An arginine on one strand of the target, a bacterial DUF2007 domain-containing protein, meets the starting antibody Fv through a salt bridge, hydrogen bonds and packing alike.

Target sequence: MENFERIIKLENEIEAQLVGSILEERGIPHFIRTFHDTAYDGLIQVVEGWGEVLAPSEYKDTIISIVEDVRQNRDEN

Starting design: VH: QVQLVQSGAEVQKPGASVKVSCKASGYTFTKRIINWVRQATGQGLEWMGWMNPQNGQTGYAQKFQGRVTLTRNTSISTAYMELTSLRSEDTAVYYCATENPGLPGGSLAAYYWGQGTLVTVSS VL: DIQLTQSPSSLSASVGDSVTITCRASQGTNDDLAWYQQRPGKVPEVLIYAASYLLSGVPSRFSGSGSGTDFTLTISSLQPEDVATYYCQKSEGLILTFGQGTRLEIK

Structure prediction before any mutation:
């Protein structure tokens, strides 16, 4: 069994969708988790970013590189 | 309101299989991990594994590897746990549970629980 | 894998007492530790998450503390409705580990 660890936080839904599409295309195991689900239970939400990527540790550097590339392309455009 | 509703009690013979369902409502089914946990009468809680409804990926506790299969049907927001080669020591209440990502620090605790499904294995 | 050991396994106390339950992790990897109350015949319910954060609606007589490998649940001024089994639960990524439980009774 591969254990998923917390890899990197995501800044917004558009970033999460782009990163998720890339991870799926490359067949990288992942779980993208959002802290801003509209169906929350009415508790106080503590917002630290939009969400996060969990994945096996062997993919950590690859996933970080993908997220950084997505951010860099956004900033250059 | 987040709710997990499980299928009814099962009676099985040793060597058979059982499949328990867990229907989710009140949140986006594909965005939260489903955990399965069991509890034999008078005993503690025993984690069986997790299932990611987005892509169907799973992780199983070593004790159950090879006997448990966790699946889902996203069109009806339902998770399933199948346990094969049943023995009398598998007699337990089986729970599905999910996280609350709105908790501070992004806690992954099993926060919302189904009502439990009693599976009895007897000859 | 992380192992969680609770102490004591059971205890008996009087209404109004202060009781302490400990949870010791085999490794101190994170503080994503929750405390659950399971009343007889009921499903487990979270009282405390992230070691020390009390959920809304949980009585303030419950408190959690600790970090690393040693965590504590304290119930001050014990009430009759606190009869339950208490579990600690630690999350390591997507893996969940439960303590063996502590049965609390009123004498």

Every structure and outcome here is computed, with nothing measured in a laboratory. Binder residues carry HC (heavy chain) or LC (light chain), and unprefixed residues belong to the target. Numbering is sequential along each chain and follows no antibody scheme.

The arginine is Arg33, paired with HC Glu99. Elsewhere, Arg6 pairs with LC Asp32, and LC Leu94 rests against Phe4, Phe31 and Leu54. Each round modifies the running best, initially this design.

## Round 1

Does HC Gly102→Asn compromise predicted recognition of the target?

Result: No, predicted recognition is essentially unaffected. In CDR-H3, glycine only grazes Phe35, Gln45 and Val46. Asparagine reaches toward His36, Asp37 and Ala39 but forms no firm contact, which may explain the tie. The starting design stays.

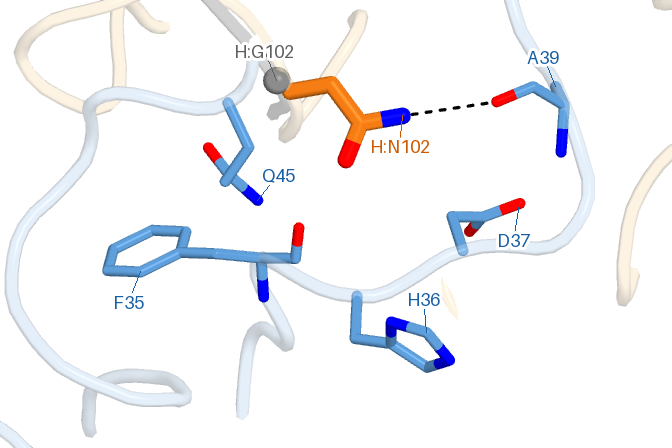
HC Gly102→Asn near Phe35, His36 and Asp37, with the old residue gray, the new one orange and target residues blue. The close-ups each come from a single predicted structure, whose polar contacts are dashed; some don't hold up in repeat predictions, and the text doesn't count them.

## Round 2

Rate HC Asn55→Lys for predicted binding: helps, hurts, or neutral?

Result: Helps, by prediction. This CDR-H2 asparagine merely brushes His30. Lysine hydrogen-bonds to it and forms a salt bridge with Glu24 on a target helix, so its length and positive charge probably suit this spot. HC Arg32 loses its salt bridge to Asp37, yet the design becomes the running best.

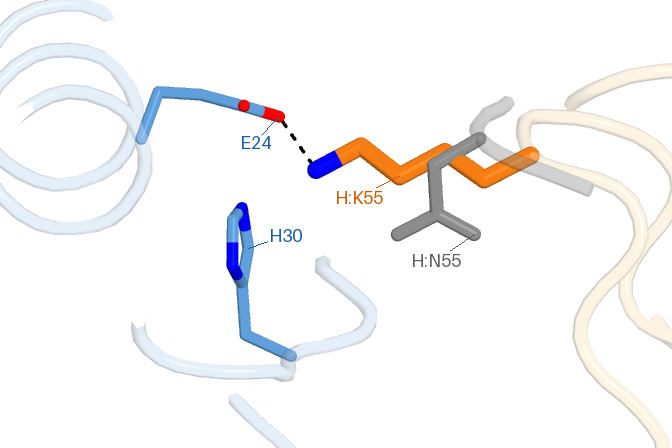
HC Asn55→Lys with Glu24 and His30.

## Round 3

What do HC Gly106→Glu, LC Tyr49→Thr and LC Ser56→Asp do to modelled binding?

Result: Nothing notable; modelled binding holds steady. HC Glu106 keeps glycine's backbone hydrogen bonds to Arg6 and Arg33, adding a salt bridge with Lys9 and packing against Phe35 and Val47. LC Asp56 in CDR-L2 newly meets Leu43, while LC framework position 49 stays disengaged. Losses elsewhere, including the HC Gly105 bond to Arg6, may offset these gains. None is kept.

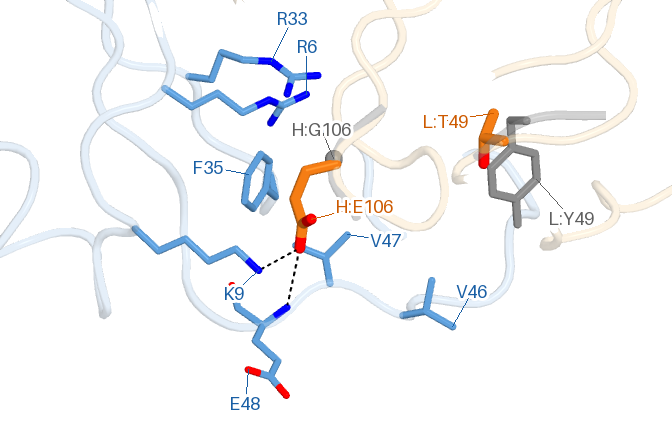
HC Gly106→Glu and LC Tyr49→Thr, with Arg6, Lys9, Arg33 and Phe35.

## Round 4

Does predicted binding survive HC Ile33→Met intact?

Result: No, it is predicted to weaken. Both side chains lie against Phe31 from CDR-H1, so the contacts do not explain the drop. Perhaps the stiffer isoleucine fits the ring better than flexible methionine. Isoleucine stays.

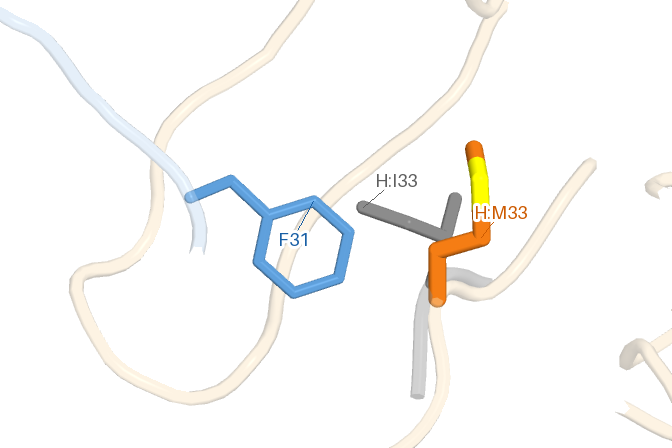
HC Ile33→Met beside Phe31.

## Round 5

Do HC Asn100→Ile, HC Leu103→Ile and HC Ser107→Asp compromise computed recognition?

Result: Yes, computed recognition is severely compromised. The first two CDR-H3 positions make only glancing contacts before and after. HC Asp107 lacks serine's backbone hydrogen bond to Arg33, and the neighboring HC glycines lose bonds to Arg6 and Arg33. The loop plausibly shifts, though no single replacement can be blamed. All are dropped.

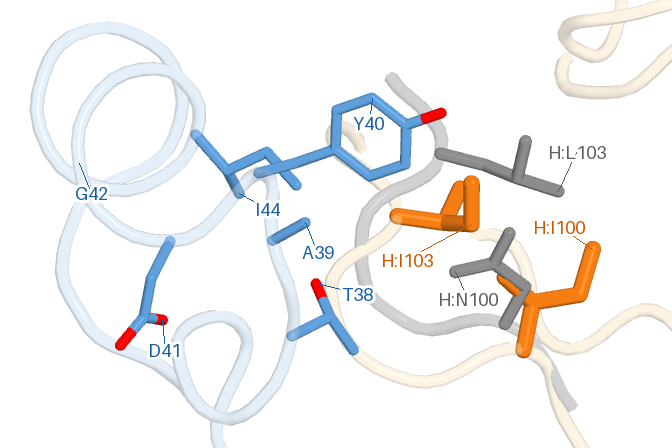
HC Asn100→Ile and HC Leu103→Ile, with Thr38, Asp41 and Ile44.

## Round 6

Rate HC Gly59→His for modelled binding: helps, hurts, or neutral?

Result: Helps, as modelled. Glycine at this CDR-H2 position has no lasting target contact. Histidine hydrogen-bonds to the Met1 backbone and leans on Asn3, while HC Trp50 gains contact with Asn3 and HC Gln57 with Met1. The polar ring appears to help secure the target's N-terminus. It joins HC Lys55 in the running best.

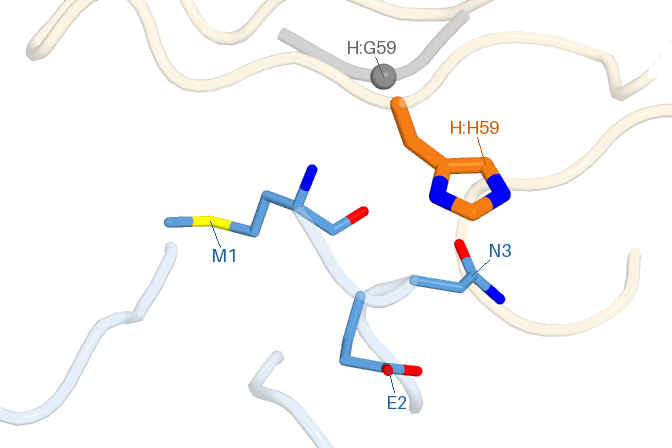
HC Gly59→His with Met1, Glu2 and Asn3.

## Round 7

What do HC Gly26→Lys, HC Lys31→Leu and HC Lys55→Val do to predicted binding?

Result: They greatly weaken predicted binding. In CDR-H1, HC position 26 stays disengaged, and HC Leu31 settles against Thr34, which lysine only skims. HC Val55 cannot keep the Glu24 salt bridge, and HC Trp50 lets go of Asn3. The missing charge pair likely contributes, but its share is not isolated. The running best stands.

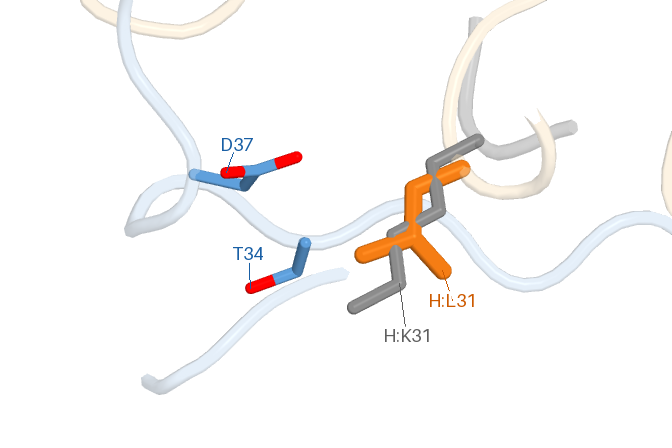
HC Lys31→Leu with Thr34 and Asp37.

## Round 8

Does modelled binding survive LC Leu94→Pro intact?

Result: No, modelled binding weakens sharply. This CDR-L3 leucine nestles against Phe4 and Leu54 and pairs backbone to backbone with Phe4. The proline variant cannot be placed reliably on the target, so its contacts are unknown. Proline lacks an amide hydrogen and constrains the backbone, either of which could spoil that pairing. Leucine stays.

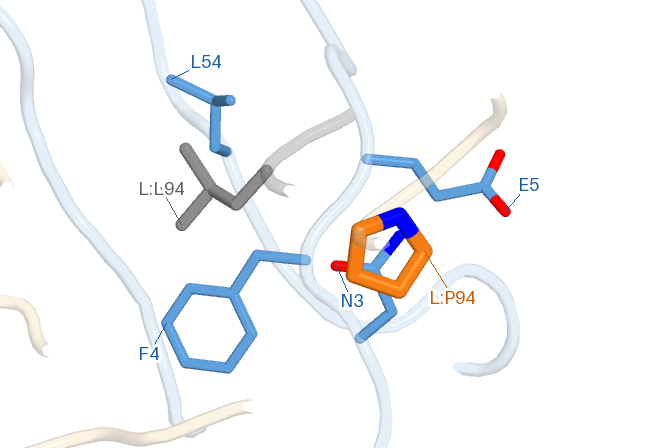
LC Leu94→Pro laid onto the earlier design's pose, with Asn3, Phe4 and Leu54.

## Round 9

Do HC Asn100→Ile, HC Gly106→Ser and HC Tyr112→Leu compromise predicted recognition?

Result: Yes, predicted recognition suffers badly. Beforehand, HC Asn100 touches the target lightly, the HC Gly106 backbone bonds to Arg6 and Arg33, and HC Tyr112 hydrogen-bonds to Asp41. Leucine has no hydroxyl to offer that aspartate, but no trustworthy complex emerges, so the cause remains uncertain. These CDR-H3 replacements are discarded.

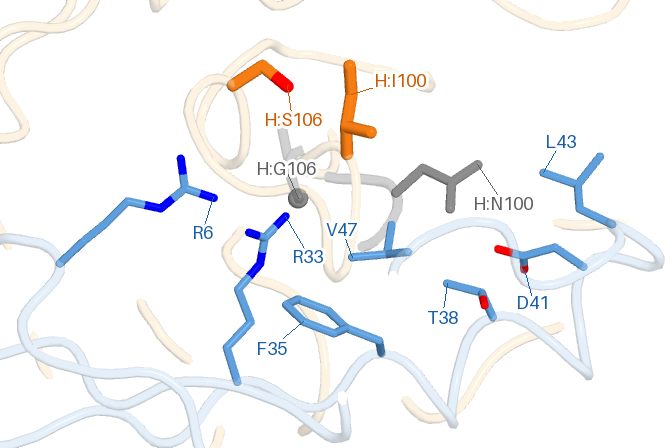
HC Gly106→Ser and HC Asn100→Ile laid onto the earlier design's pose, with Arg6, Arg33 and Asp41.

## Round 10

Rate HC Gly105→Asn for computed binding: helps, hurts, or neutral?

Result: Neutral, as computed. A faint CDR-H3 contact with Arg6 becomes a backbone hydrogen bond, but Asp41 loses its salt bridge with HC Arg32 and its hydrogen bond with HC Tyr112. The changes may cancel out. Glycine stays.

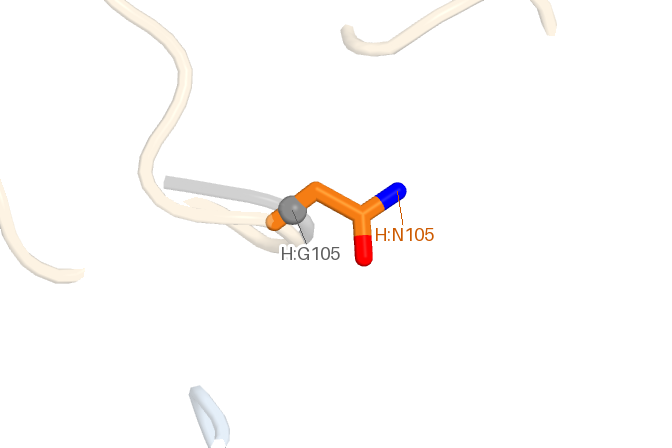
HC Gly105→Asn, with no target residue near enough to draw.

## Round 11

What does LC Leu94→Ile do to predicted binding?

Result: It weakens predicted binding greatly. Isoleucine keeps the Phe4 backbone pairing and the packing with Phe4 and Leu54, but loses leucine's backbone bond to Asn3. HC Trp50 and HC Gln57 also lose packing at the target's N-terminus. Branching next to the backbone may disturb the fit, although the contact changes look modest for such a drop. Leucine is retained.

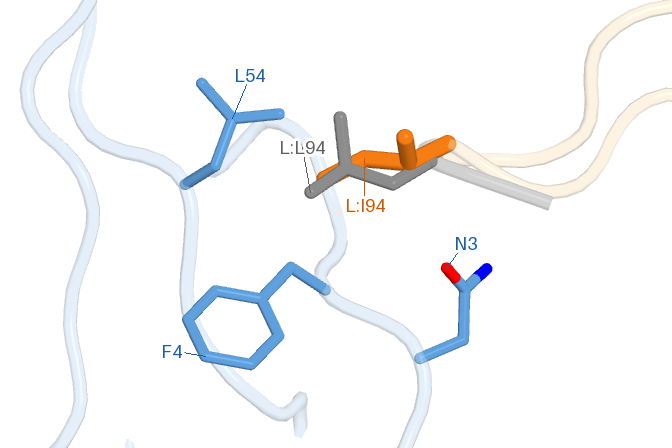
LC Leu94→Ile with Asn3, Phe4 and Leu54.

## Round 12

Does computed binding survive LC Gly93→Ser intact?

Result: No, computed binding falls steeply. Glycine in CDR-L3 skims Asn3, Phe4 and Glu5, whereas serine presses on Asn3 and hydrogen-bonds to the Phe4 backbone. However, HC Trp50 loses Asn3, and HC Arg32 loses its Asp41 salt bridge. Even a small side chain here may displace more useful contacts. The replacement is dropped.

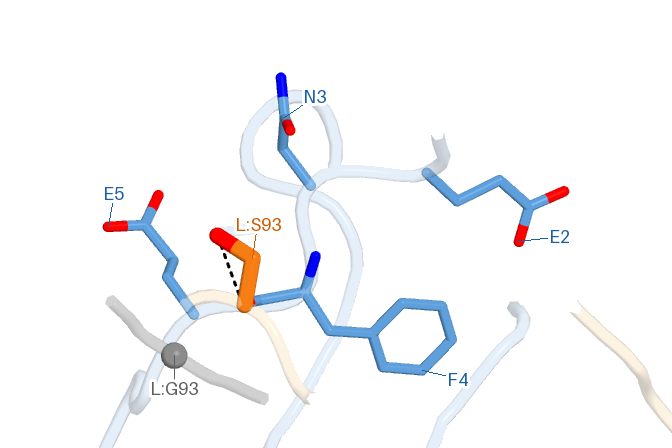
LC Gly93→Ser with Glu2, Asn3, Phe4 and Glu5.

## Round 13

Does HC Pro104→Leu compromise modelled recognition?

Result: Yes, modelled recognition is heavily compromised. Proline scarcely reaches Val46, while leucine rests against Gln45. Yet HC Trp50 and HC Gln57 lose their holds on Asn3 and Met1. Proline may matter for shaping CDR-H3 and thereby seating the whole binder. It stays.

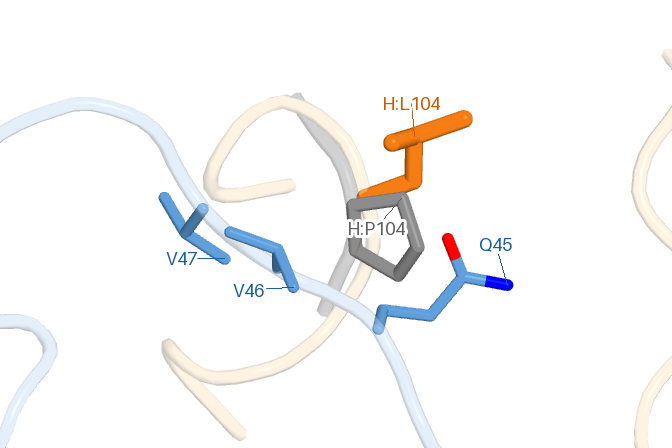
HC Pro104→Leu with Gln45, Val46 and Val47.

## Round 14

Rate HC Tyr27→Ala, HC Gly102→Asn and LC Ile95→Arg together for predicted binding: helps, hurts, or neutral?

Result: The set helps, by prediction. HC Ala27 in CDR-H1 meets Tyr40, where tyrosine has no stable contact, and HC Val2 joins in. HC Asn102 replaces glycine's light touches with hydrogen bonds to the backbone of Asp37, Tyr40 and Asp41. LC Arg95 in CDR-L3 keeps isoleucine's backbone bond to Asn3 but not its packing.

A closer grip on the Tyr40 loop may outweigh HC Arg32 losing Asp41 and approaching the like-charged Arg33. HC Gly102→Asn alone is neutral in Round 1, so its new bonds seem to depend on context, and no replacement earns sole credit. All three are carried forward.

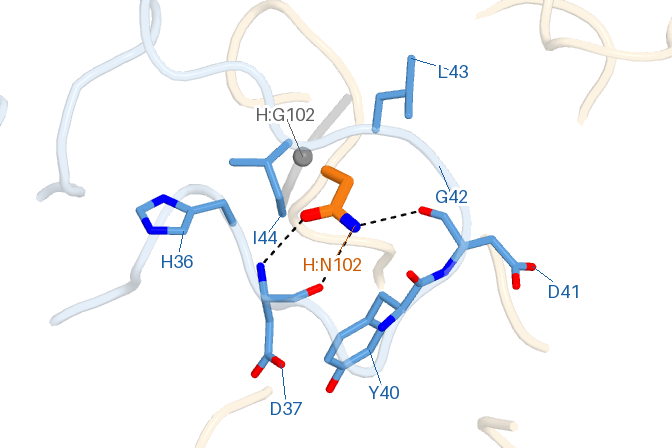
HC Gly102→Asn with Asp37, Tyr40 and Asp41.

## Round 15

What does LC Leu94→Val do to modelled binding?

Result: It weakens modelled binding severely. Valine preserves the Phe4 contacts but no longer reaches Leu54, and heavy-chain hydrogen bonds to Met1, Asn3 and Asp41 are lost. Since isoleucine reaches Leu54 and also fares poorly, shape probably matters as well as length. The running best is unchanged.

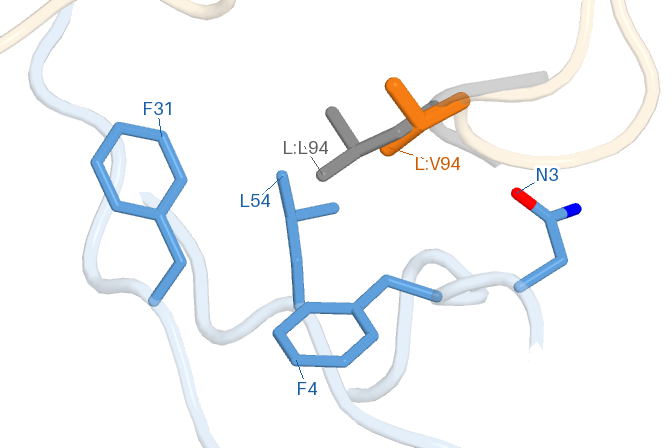
LC Leu94→Val with Asn3, Phe4, Phe31 and Leu54.

## What this target wants

The overall best comes from Round 14 and is predicted to bind far better than the start. It carries HC Tyr27→Ala, HC Asn55→Lys, HC Gly59→His, HC Gly102→Asn and LC Ile95→Arg.

Final design: VH: QVQLVQSGAEVQKPGASVKVSCKASGATFTKRIINWVRQATGQGLEWMGWMNPQKGQTHYAQKFQGRVTLTRNTSISTAYMELTSLRSEDTAVYYCATENPNLPGGSLAAYYWGQGTLVTVSS VL: DIQLTQSPSSLSASVGDSVTITCRASQGTNDDLAWYQQRPGKVPEVLIYAASYLLSGVPSRFSGSGSGTDFTLTISSLQPEDVATYYCQKSEGLRLTFGQGTRLEIK

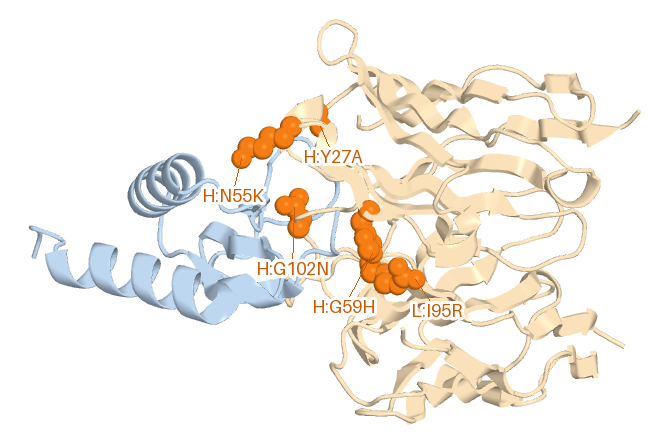
The final complex, with the target pale blue, the binder pale orange and side chains that differ from the start as orange spheres.

The predictions favor a close fit at the target's N-terminus: LC Leu94 against Phe4 and Leu54, glycine at LC position 93, and the hydrogen-bonding rings of HC Trp50 and HC His59 at Asn3. They also favor complementary charge, with HC Lys55 facing Glu24. HC Glu99 and LC Asp32, never varied, pair with Arg33 and Arg6, which the CDR-H3 backbone also holds. At the Tyr40 loop, where HC Tyr112 bonds to Asp41, small HC Ala27 and polar HC Asn102 are favored as a set with LC Arg95.

The predictions disfavor proline or beta-branched residues at LC position 94, serine at LC position 93, leucine for HC Pro104 and methionine for HC Ile33. They also argue against combined replacements that sacrifice the Glu24 salt bridge or the backbone bonds to Arg33.